Engineer: How does the starting design, a nanobody, sit on its target, a CoA-binding protein from Actinomycetes?

Target: MIFSDPASVAVVGASDDPAKWGHWLARGALTGRDRRAVHLVNRGGGSVLSHPTVRSLSELAEAPELVVLAVPAAHVPAVVDEALAVGVRGFVGIPSGIDDRVIGRIREAGARLLGPNCLGVFDAATS

Starting design: QVQLVESGGGLVQAGGSLRLSCAASGRTSSFFLAGWFRQAPGKEREFVAVVFWSSGSTDYAHSVKGRFTISRDNAKNTVYLQMNSLKPEDTAVYYCAVLAITDDDLFYGYWGQGTQVTVSS

Structure prediction before any mutation:
């Protein structure tokens, strides 16, 4: 599994609100949609950046290879639990101050938190 | 931990200019993007400008486009906001924010404490 070039990515917390990180992460991920499946997850439903959303990761036919955690820190534990349950094994965490226990749960499940090698998922199409 | 220190705010007459700076310090980090946001009294914080760190691509709120320019200095881990043709409605606390990757390979959003910009008529 090469998480720096995943076959699919889900941005959880995608938003049309440019004051939120989920807006910019969704925009970046969508620039790569010709190279990988890009899913946007928003509990409110509808569309984000004119791209359809699902309300939860469990609505996806297959587990995404990479999940982007673009939700407030308080929601991260629940999103991680759902992602692990559907078989996600790669995470990029965004909220400031993620509890070390959440990091430990990801690692105990055999999943990984991913860093700079994943930046191409969000930015490669623009340079 | 990344710490953000804003500077360059102050009082300026309408039509004037200010340059805001935001220096990042702390653990070695790679930035994904950096931005400026602002909050006027009694209003919600609003987006002003962002720069994608690797590509240098930028985007702006409609209200500041053509007057404000965001830029960054990779070597200094510093982001700037050049504000020209300032108007009284630009009066706000301006916050620097970055989305960084730490040594743990985690994305974190960090916010500065804010710097006051006051534009008098």
């Amino acid at each position: 599994m090469i998480f720096s070039d995943p076959a699919s990515v889900a941005v959880v917390g995608a938003s049309d609100d440019p004051a939120k990180w989920g807006h910019w992460l969704a925009r970046g991920a969508l620039t790569g949609r010709d190279r990988r499946a890009v899913h946007l997850v928003n509990r409110g439903g509808g569309s984000v950046l004119s791209h359809p959303t699902v309300r939860s990761l469990s609505e996806l036919a297959e587990a995404p290879e990479l999940v982007v955690l673009a939700v407030p820190a308080a929601h991260v534990p629940a999103v991680v639990d759902e992602a692990l349950a559907v078989g996600v094994r790669g995470f990029v965490g965004i909220p400031s101050g993620i509890d070390d226990r959440v990091i430990g749960r990801i690692r105990e499940a055999g999943a990984r938190l991913l860093g700079p090698n994943c930046l191409g998922v969000f930015d490669a199409a623009t340079s | 931990q990344v710490q953000l220190v804003e500077s360059g705010g102050g009082l300026v007459q309408a039509g004037g200019s200010l340059r805001l700076s935001c220096a990042a310090s702390g653990r070695t980090s790679s930035f994904f993007l950096a931005g400026w946001f602002r909050q006027a009294p009694g209003k919600e914080r609003e987006f002003v400008a962002v720069v994608f760190w690797s590509s240098g691509s930028t985007d702006y709120a409609h209200s500041v486009k053509g007057r404000f320019t965001i830029s960054r200095d990779n070597a200094k881990n510093t982001v700037y906001l050049q504000m020209n043709s300032l108007k009284p409605e630009d009066t706000a606390v301006y916050y620097c924010a970055v989305l960084a990757i730490t040594d743990d390979d985690l994305f974190y959003g960090y916010w500065g404490q804010g710097t006051q910009v006051t534009v008098s008529s």

Analyst: The structures and binding effects here are all computed, not measured. Numbering runs sequentially along each chain, without an antibody scheme. The binder's F47, V50 and F52 gather around the target's W24, and its D59 forms a salt bridge with target R27. In CDR1, F32 lies against the target's L25, L119 and F122. CDR3 covers a largely hydrophobic stretch and makes backbone hydrogen bonds to target G93, I94 and G115.

Engineer: What happens with L33V and D105Y in the binder?

Analyst: This mutant ranks higher and becomes the working design. In CDR1, V33 keeps the leucine's contact with target W21. In CDR3, Y105 gives up the aspartate's backbone bond to target G115 and rests on target L113 and L114, which plausibly suit a ring better than a charge. The pose also shifts, bringing binder F32 onto target W24 and D123, so neither mutation can take sole credit.

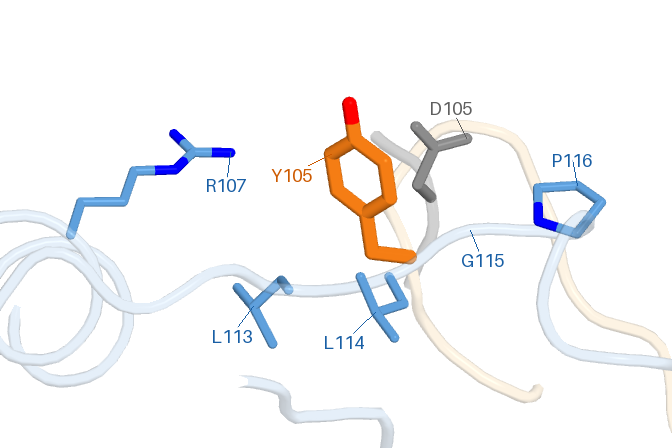
D105Y is shown near target L113, L114, G115 and P116, with the old side chain gray, the new one orange and target residues blue. Each close-up shows one of several predicted models, with close polar atoms joined by dashes; the text goes by what most predictions agree on, which may be fewer bonds.

Engineer: And I101P with Y105D?

Analyst: The pair is predicted to be harmful. I101 spans the target's G115, P116 and L119, whereas proline reaches only P116. The restored aspartate touches target L113 but loses L114. Thinner hydrophobic packing at either position could be responsible, as could proline's constraint on the loop.

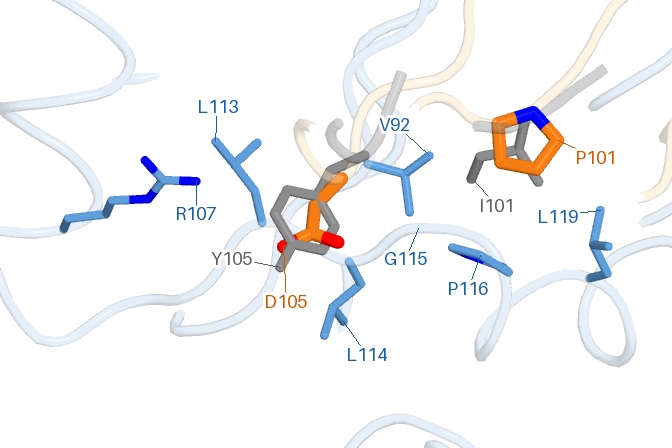
Y105D and I101P are shown with target L113, L114, G115, P116 and L119.

Engineer: What about S55A, L99K and T102V?

Analyst: The calculation disfavors them. In CDR2, S55 hydrogen-bonds to target D123, while alanine, lacking the hydroxyl, merely rests against it. In CDR3, L99 touches target W21 and L25; lysine keeps only W21 and brings a charge to a greasy spot. Either could be the cost. Binder position 102 has no steady contact before or after.

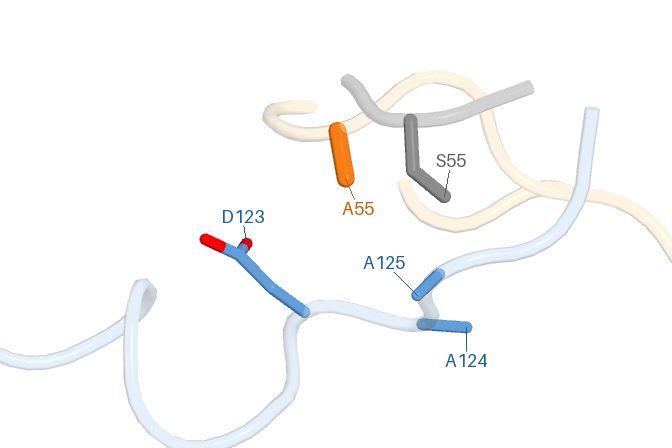
S55A is shown beside target D123, A124 and A125.

Engineer: Suppose F52I and S55I go in together.

Analyst: That is expected to be a much weaker binder. The F52 ring lies against the target's W24, R27, G28 and D123, and isoleucine holds none of them steadily. I55 only grazes D123, without serine's hydrogen bonds. CDR2 seems to need its flat ring, its small polar side chain, or both.

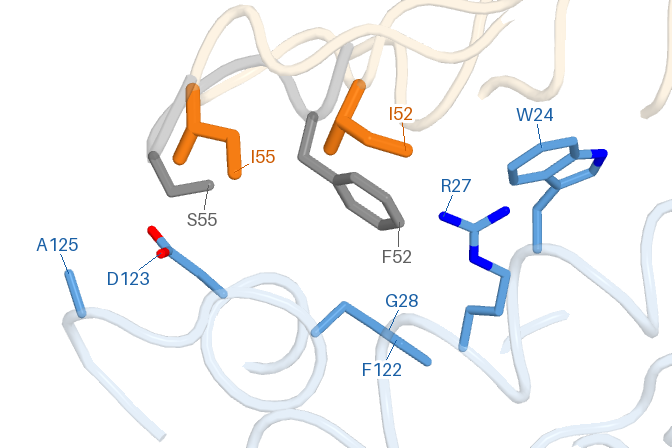
F52I and S55I are shown with target W24, R27, G28 and D123.

Engineer: How do S57G and L99T fare?

Analyst: They rank far lower. S57 only brushes target R27, so glycine gives up little contact, though it may loosen CDR2. Threonine at 99 keeps target W21 but loses L25, as lysine does. A short, polar side chain probably fills that space poorly, but the two effects cannot be separated.

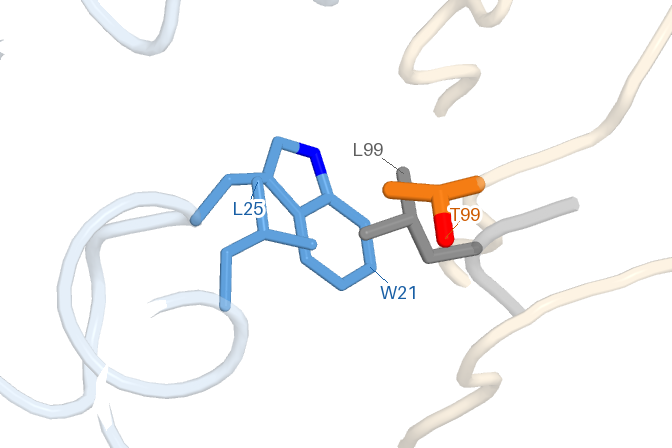
L99T is shown with target W21 and L25.

Engineer: What of D59E, I101V and D103Q?

Analyst: These are predicted to be harmless, with no real gain, so the working design stays. E59 preserves the salt bridge to target R27 and the contact with W24. V101 still reaches the target's G115, P116 and L119, and binder position 103 skims P116 either way. The chemistry that meets the target is largely conserved.

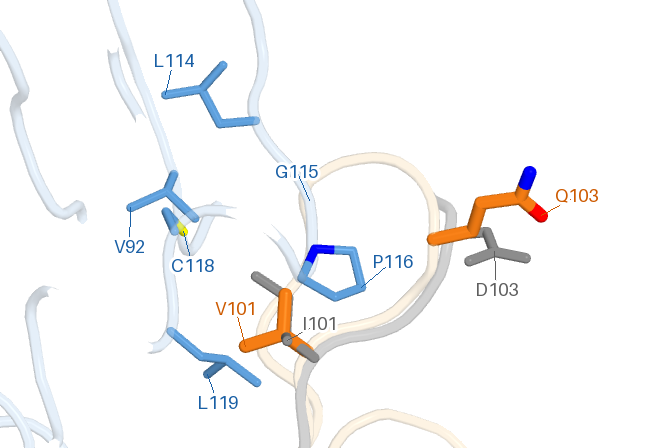
I101V and D103Q are shown near target G115, P116 and L119.

Engineer: What does F107M do alone?

Analyst: It is expected to help, and it is carried forward. This CDR3 phenylalanine touches the target's L25, V92, I94, L119 and F122, with a backbone bond to G93. Methionine touches L25 and G93, and its backbone bonds to I94 instead. The narrower set of contacts does not explain the gain. Perhaps a flexible hydrophobic chain fits this recess more comfortably than a rigid ring.

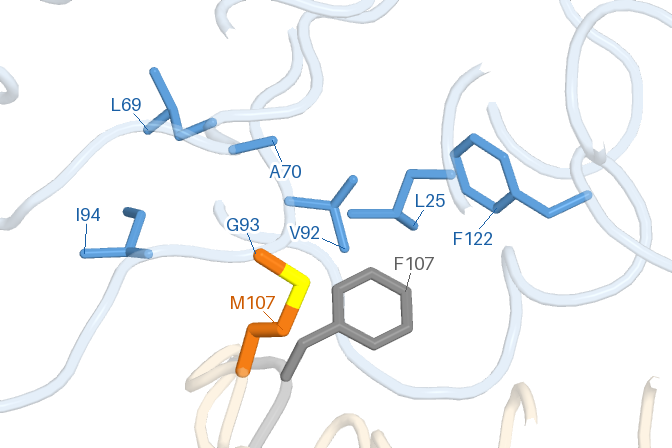
F107M is shown among target L25, V92, G93, I94 and F122.

Engineer: And S57F with L99F?

Analyst: The calculation strongly disfavors that pair. F57 reaches target R27, where serine has no steady contact in the working design, and F99 touches target W21 and L25 just as leucine does. Binder F32 and F52 both lose target D123. A bulky residue at 57 might disturb CDR2, but the contacts hardly account for so large a drop.

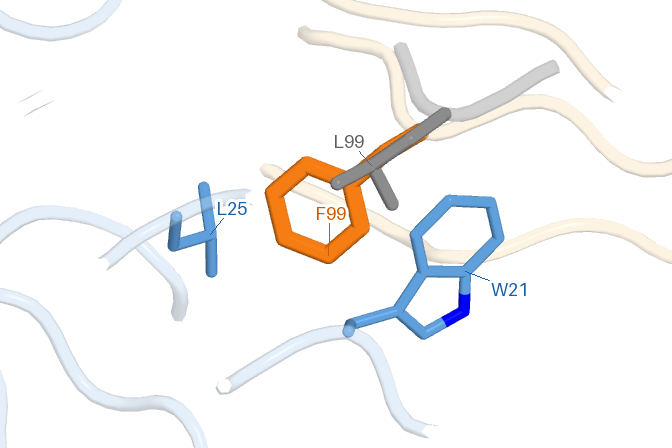
L99F is shown beside target W21 and L25.

Engineer: How about L99F with L106Q and G109A?

Analyst: This mutant is expected to be a stronger binder and becomes the working design. F99 now leaves target L25 and spreads across A19, K20, W21 and W24, where its ring has aromatic neighbors. Q106 keeps target S96 but drops the leucine's contact with I94. A109, like glycine, only grazes target W21. The broader packing at 99 may contribute, but L99F also appears in the much lower-ranked S57F mutant, so the accompanying mutations evidently matter.

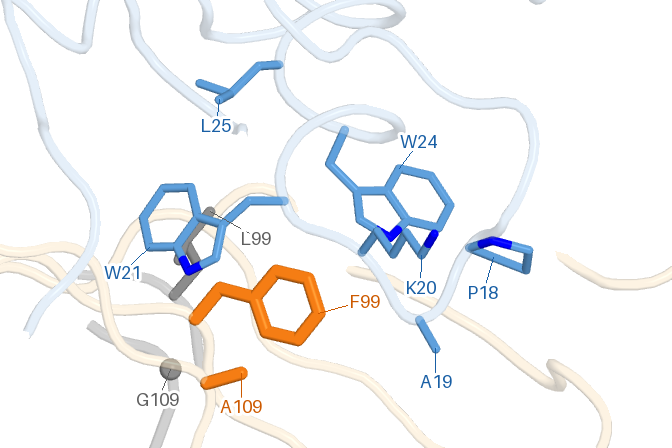
L99F and G109A are shown with target A19, K20, W21, W24 and L25.

Engineer: What comes of D103E and Y105R?

Analyst: The ranking is about level, and the working design stays. Binder position 103 has no steady contact with either acid. R105 keeps tyrosine's backbone bond to target I94 and its packing on L113, L114 and G115, and adds a hydrogen bond to the L113 backbone. Arginine's long stem apparently can stand in for the ring.

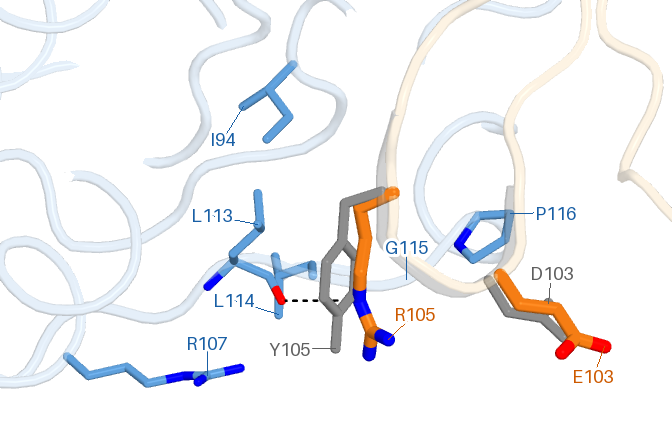
Y105R and D103E are shown with target I94, L113, L114 and G115.

Engineer: And S55L, F99E and Y105W together?

Analyst: They are expected to hurt badly. No reliable pose emerges, so the new contacts are unknown. Leucine removes the hydroxyl that bonds to target D123, glutamate replaces the ring against target W21 and W24 with a charge, and tryptophan adds bulk at the position facing target L113 and L114. Any of these could contribute.

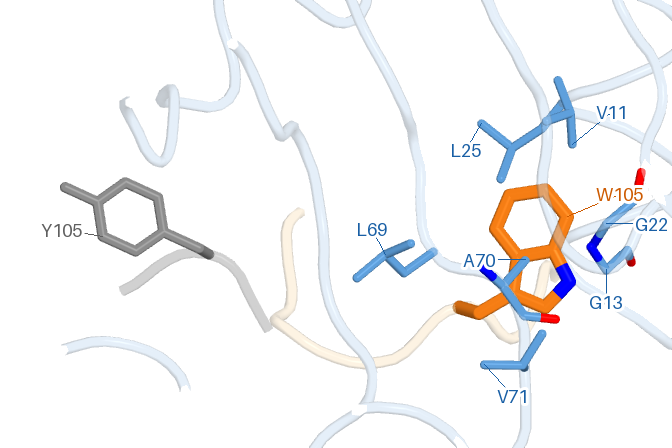
Y105W is shown with the mutant laid onto the earlier design's pose, near target L25, L69, A70 and V71.

Engineer: What about I101A by itself?

Analyst: It is predicted to be neutral and is not kept. Isoleucine rests on target P116 and L119, while alanine only brushes those and W21. Binder F32 also loses target L119. That packing therefore seems dispensable here, which suggests the earlier I101P and Y105D mutant suffers from something besides a smaller side chain at 101.

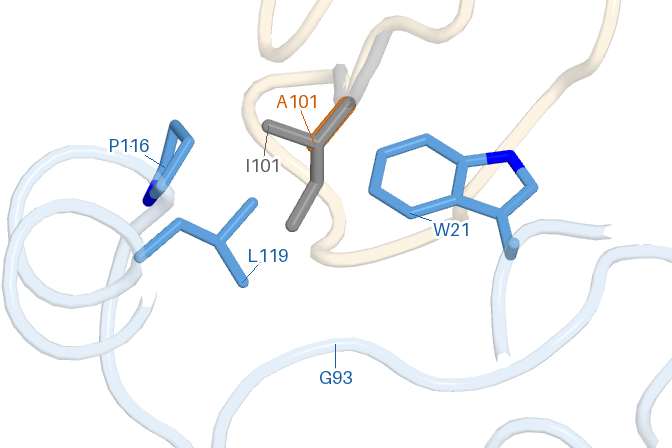
I101A is shown with target W21, P116 and L119.

Engineer: How does M107A with A109G do?

Analyst: It ranks much lower. In the working design, M107 reaches the target's W21, V68, A70, G93 and I94. Alanine keeps the backbone bond to I94 but packs only against G93. Binder position 109 skims target W21 either way. An emptied hydrophobic recess is the likeliest cause, although glycine could also loosen the loop.

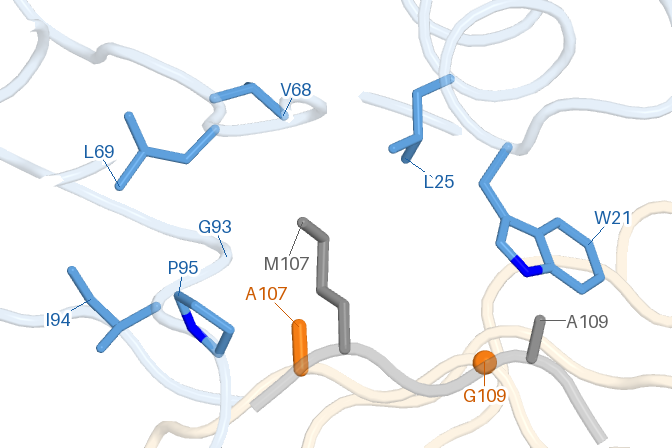
M107A and A109G are shown with target W21, V68, G93 and I94.

Engineer: And F99Y?

Analyst: The calculation has no clear preference, so phenylalanine stays. Tyrosine trades the target's A19, K20 and W24 for L25 while keeping W21. Nearby contacts rearrange, with binder V33 moving from target W24 to W21. Either ring appears to serve, provided it lies against W21, and the wider spread of F99 looks optional.

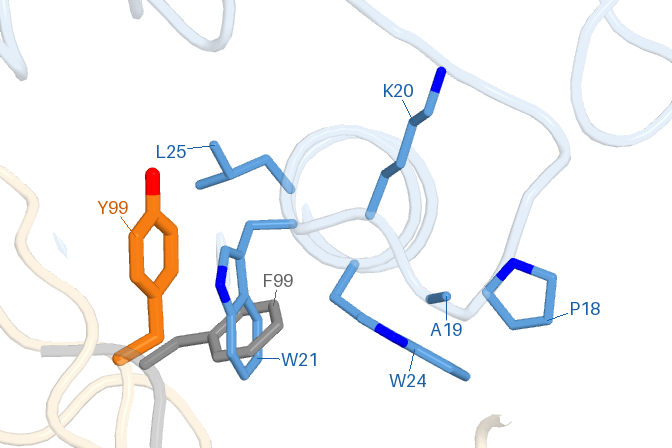
F99Y is shown among target A19, K20, W21, W24 and L25.

Engineer: What happens with F32M, I101V and Y105R?

Analyst: That combination is predicted to be very harmful. F32 connects the target's W21, W24 and L25 with L119 and F122, but methionine holds only L119 and F122. V101 trades target L119 for G115 while keeping P116. R105 retains only target G115 and loses the backbone bond to I94. Since I101V and Y105R each appear in a neutral mutant, losing the F32 ring is the main suspect, though no mutant isolates it.

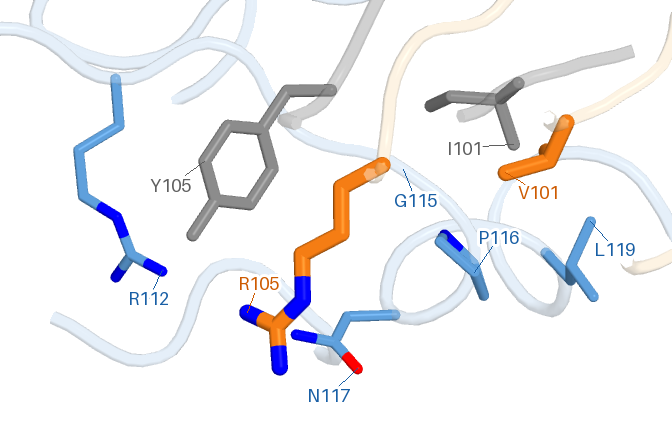
Y105R and I101V are shown with the old binder laid onto the new pose, near target G115, P116 and L119.

Engineer: Which design comes out best overall?

Analyst: The one carrying L33V, L99F, D105Y, L106Q, F107M and G109A. It ranks far above the start, and its interface is predicted with confidence.

Final design: QVQLVESGGGLVQAGGSLRLSCAASGRTSSFFVAGWFRQAPGKEREFVAVVFWSSGSTDYAHSVKGRFTISRDNAKNTVYLQMNSLKPEDTAVYYCAVFAITDDYQMYAYWGQGTQVTVSS

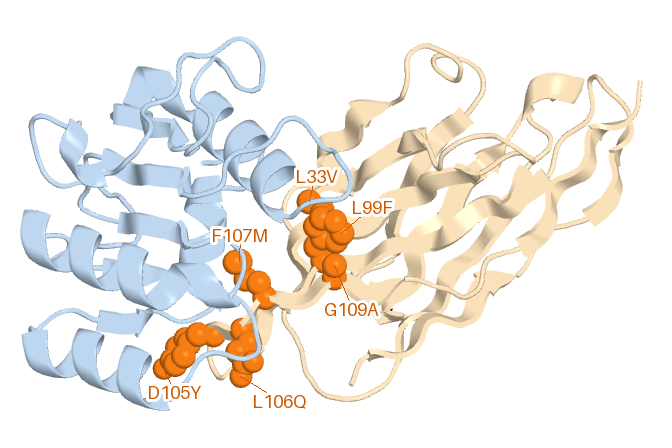
The whole final complex is shown with the target pale blue, the binder pale orange and the side chains that differ from the start as orange spheres.

Engineer: So what does this target want from a binder?

Analyst: The predictions favor aromatic side chains around the target's W21 and W24: binder F32, F52, and phenylalanine or tyrosine at 99, supported by the unvaried framework residues F37 and F47. At binder position 107 they favor methionine, hydrophobic and flexible, reaching toward target V68 and A70 while its backbone bonds to I94. Position 105 suits tyrosine, or in some settings arginine, lying along target L113 to G115. The favored polar contacts are binder S55 with target D123 and an acid at binder position 59 with target R27. Binder position 103 is tolerant, and 101 accepts alanine.

The calculation disfavors mutants that lose the rings at binder positions 32 or 52, shrink 107 to alanine, put a charge or threonine at 99, remove the hydroxyl at 55, place glycine or phenylalanine at 57, or pair proline at 101 with aspartate at 105. These warnings all come from combined mutations, so they are firmer for each combination than for any single position.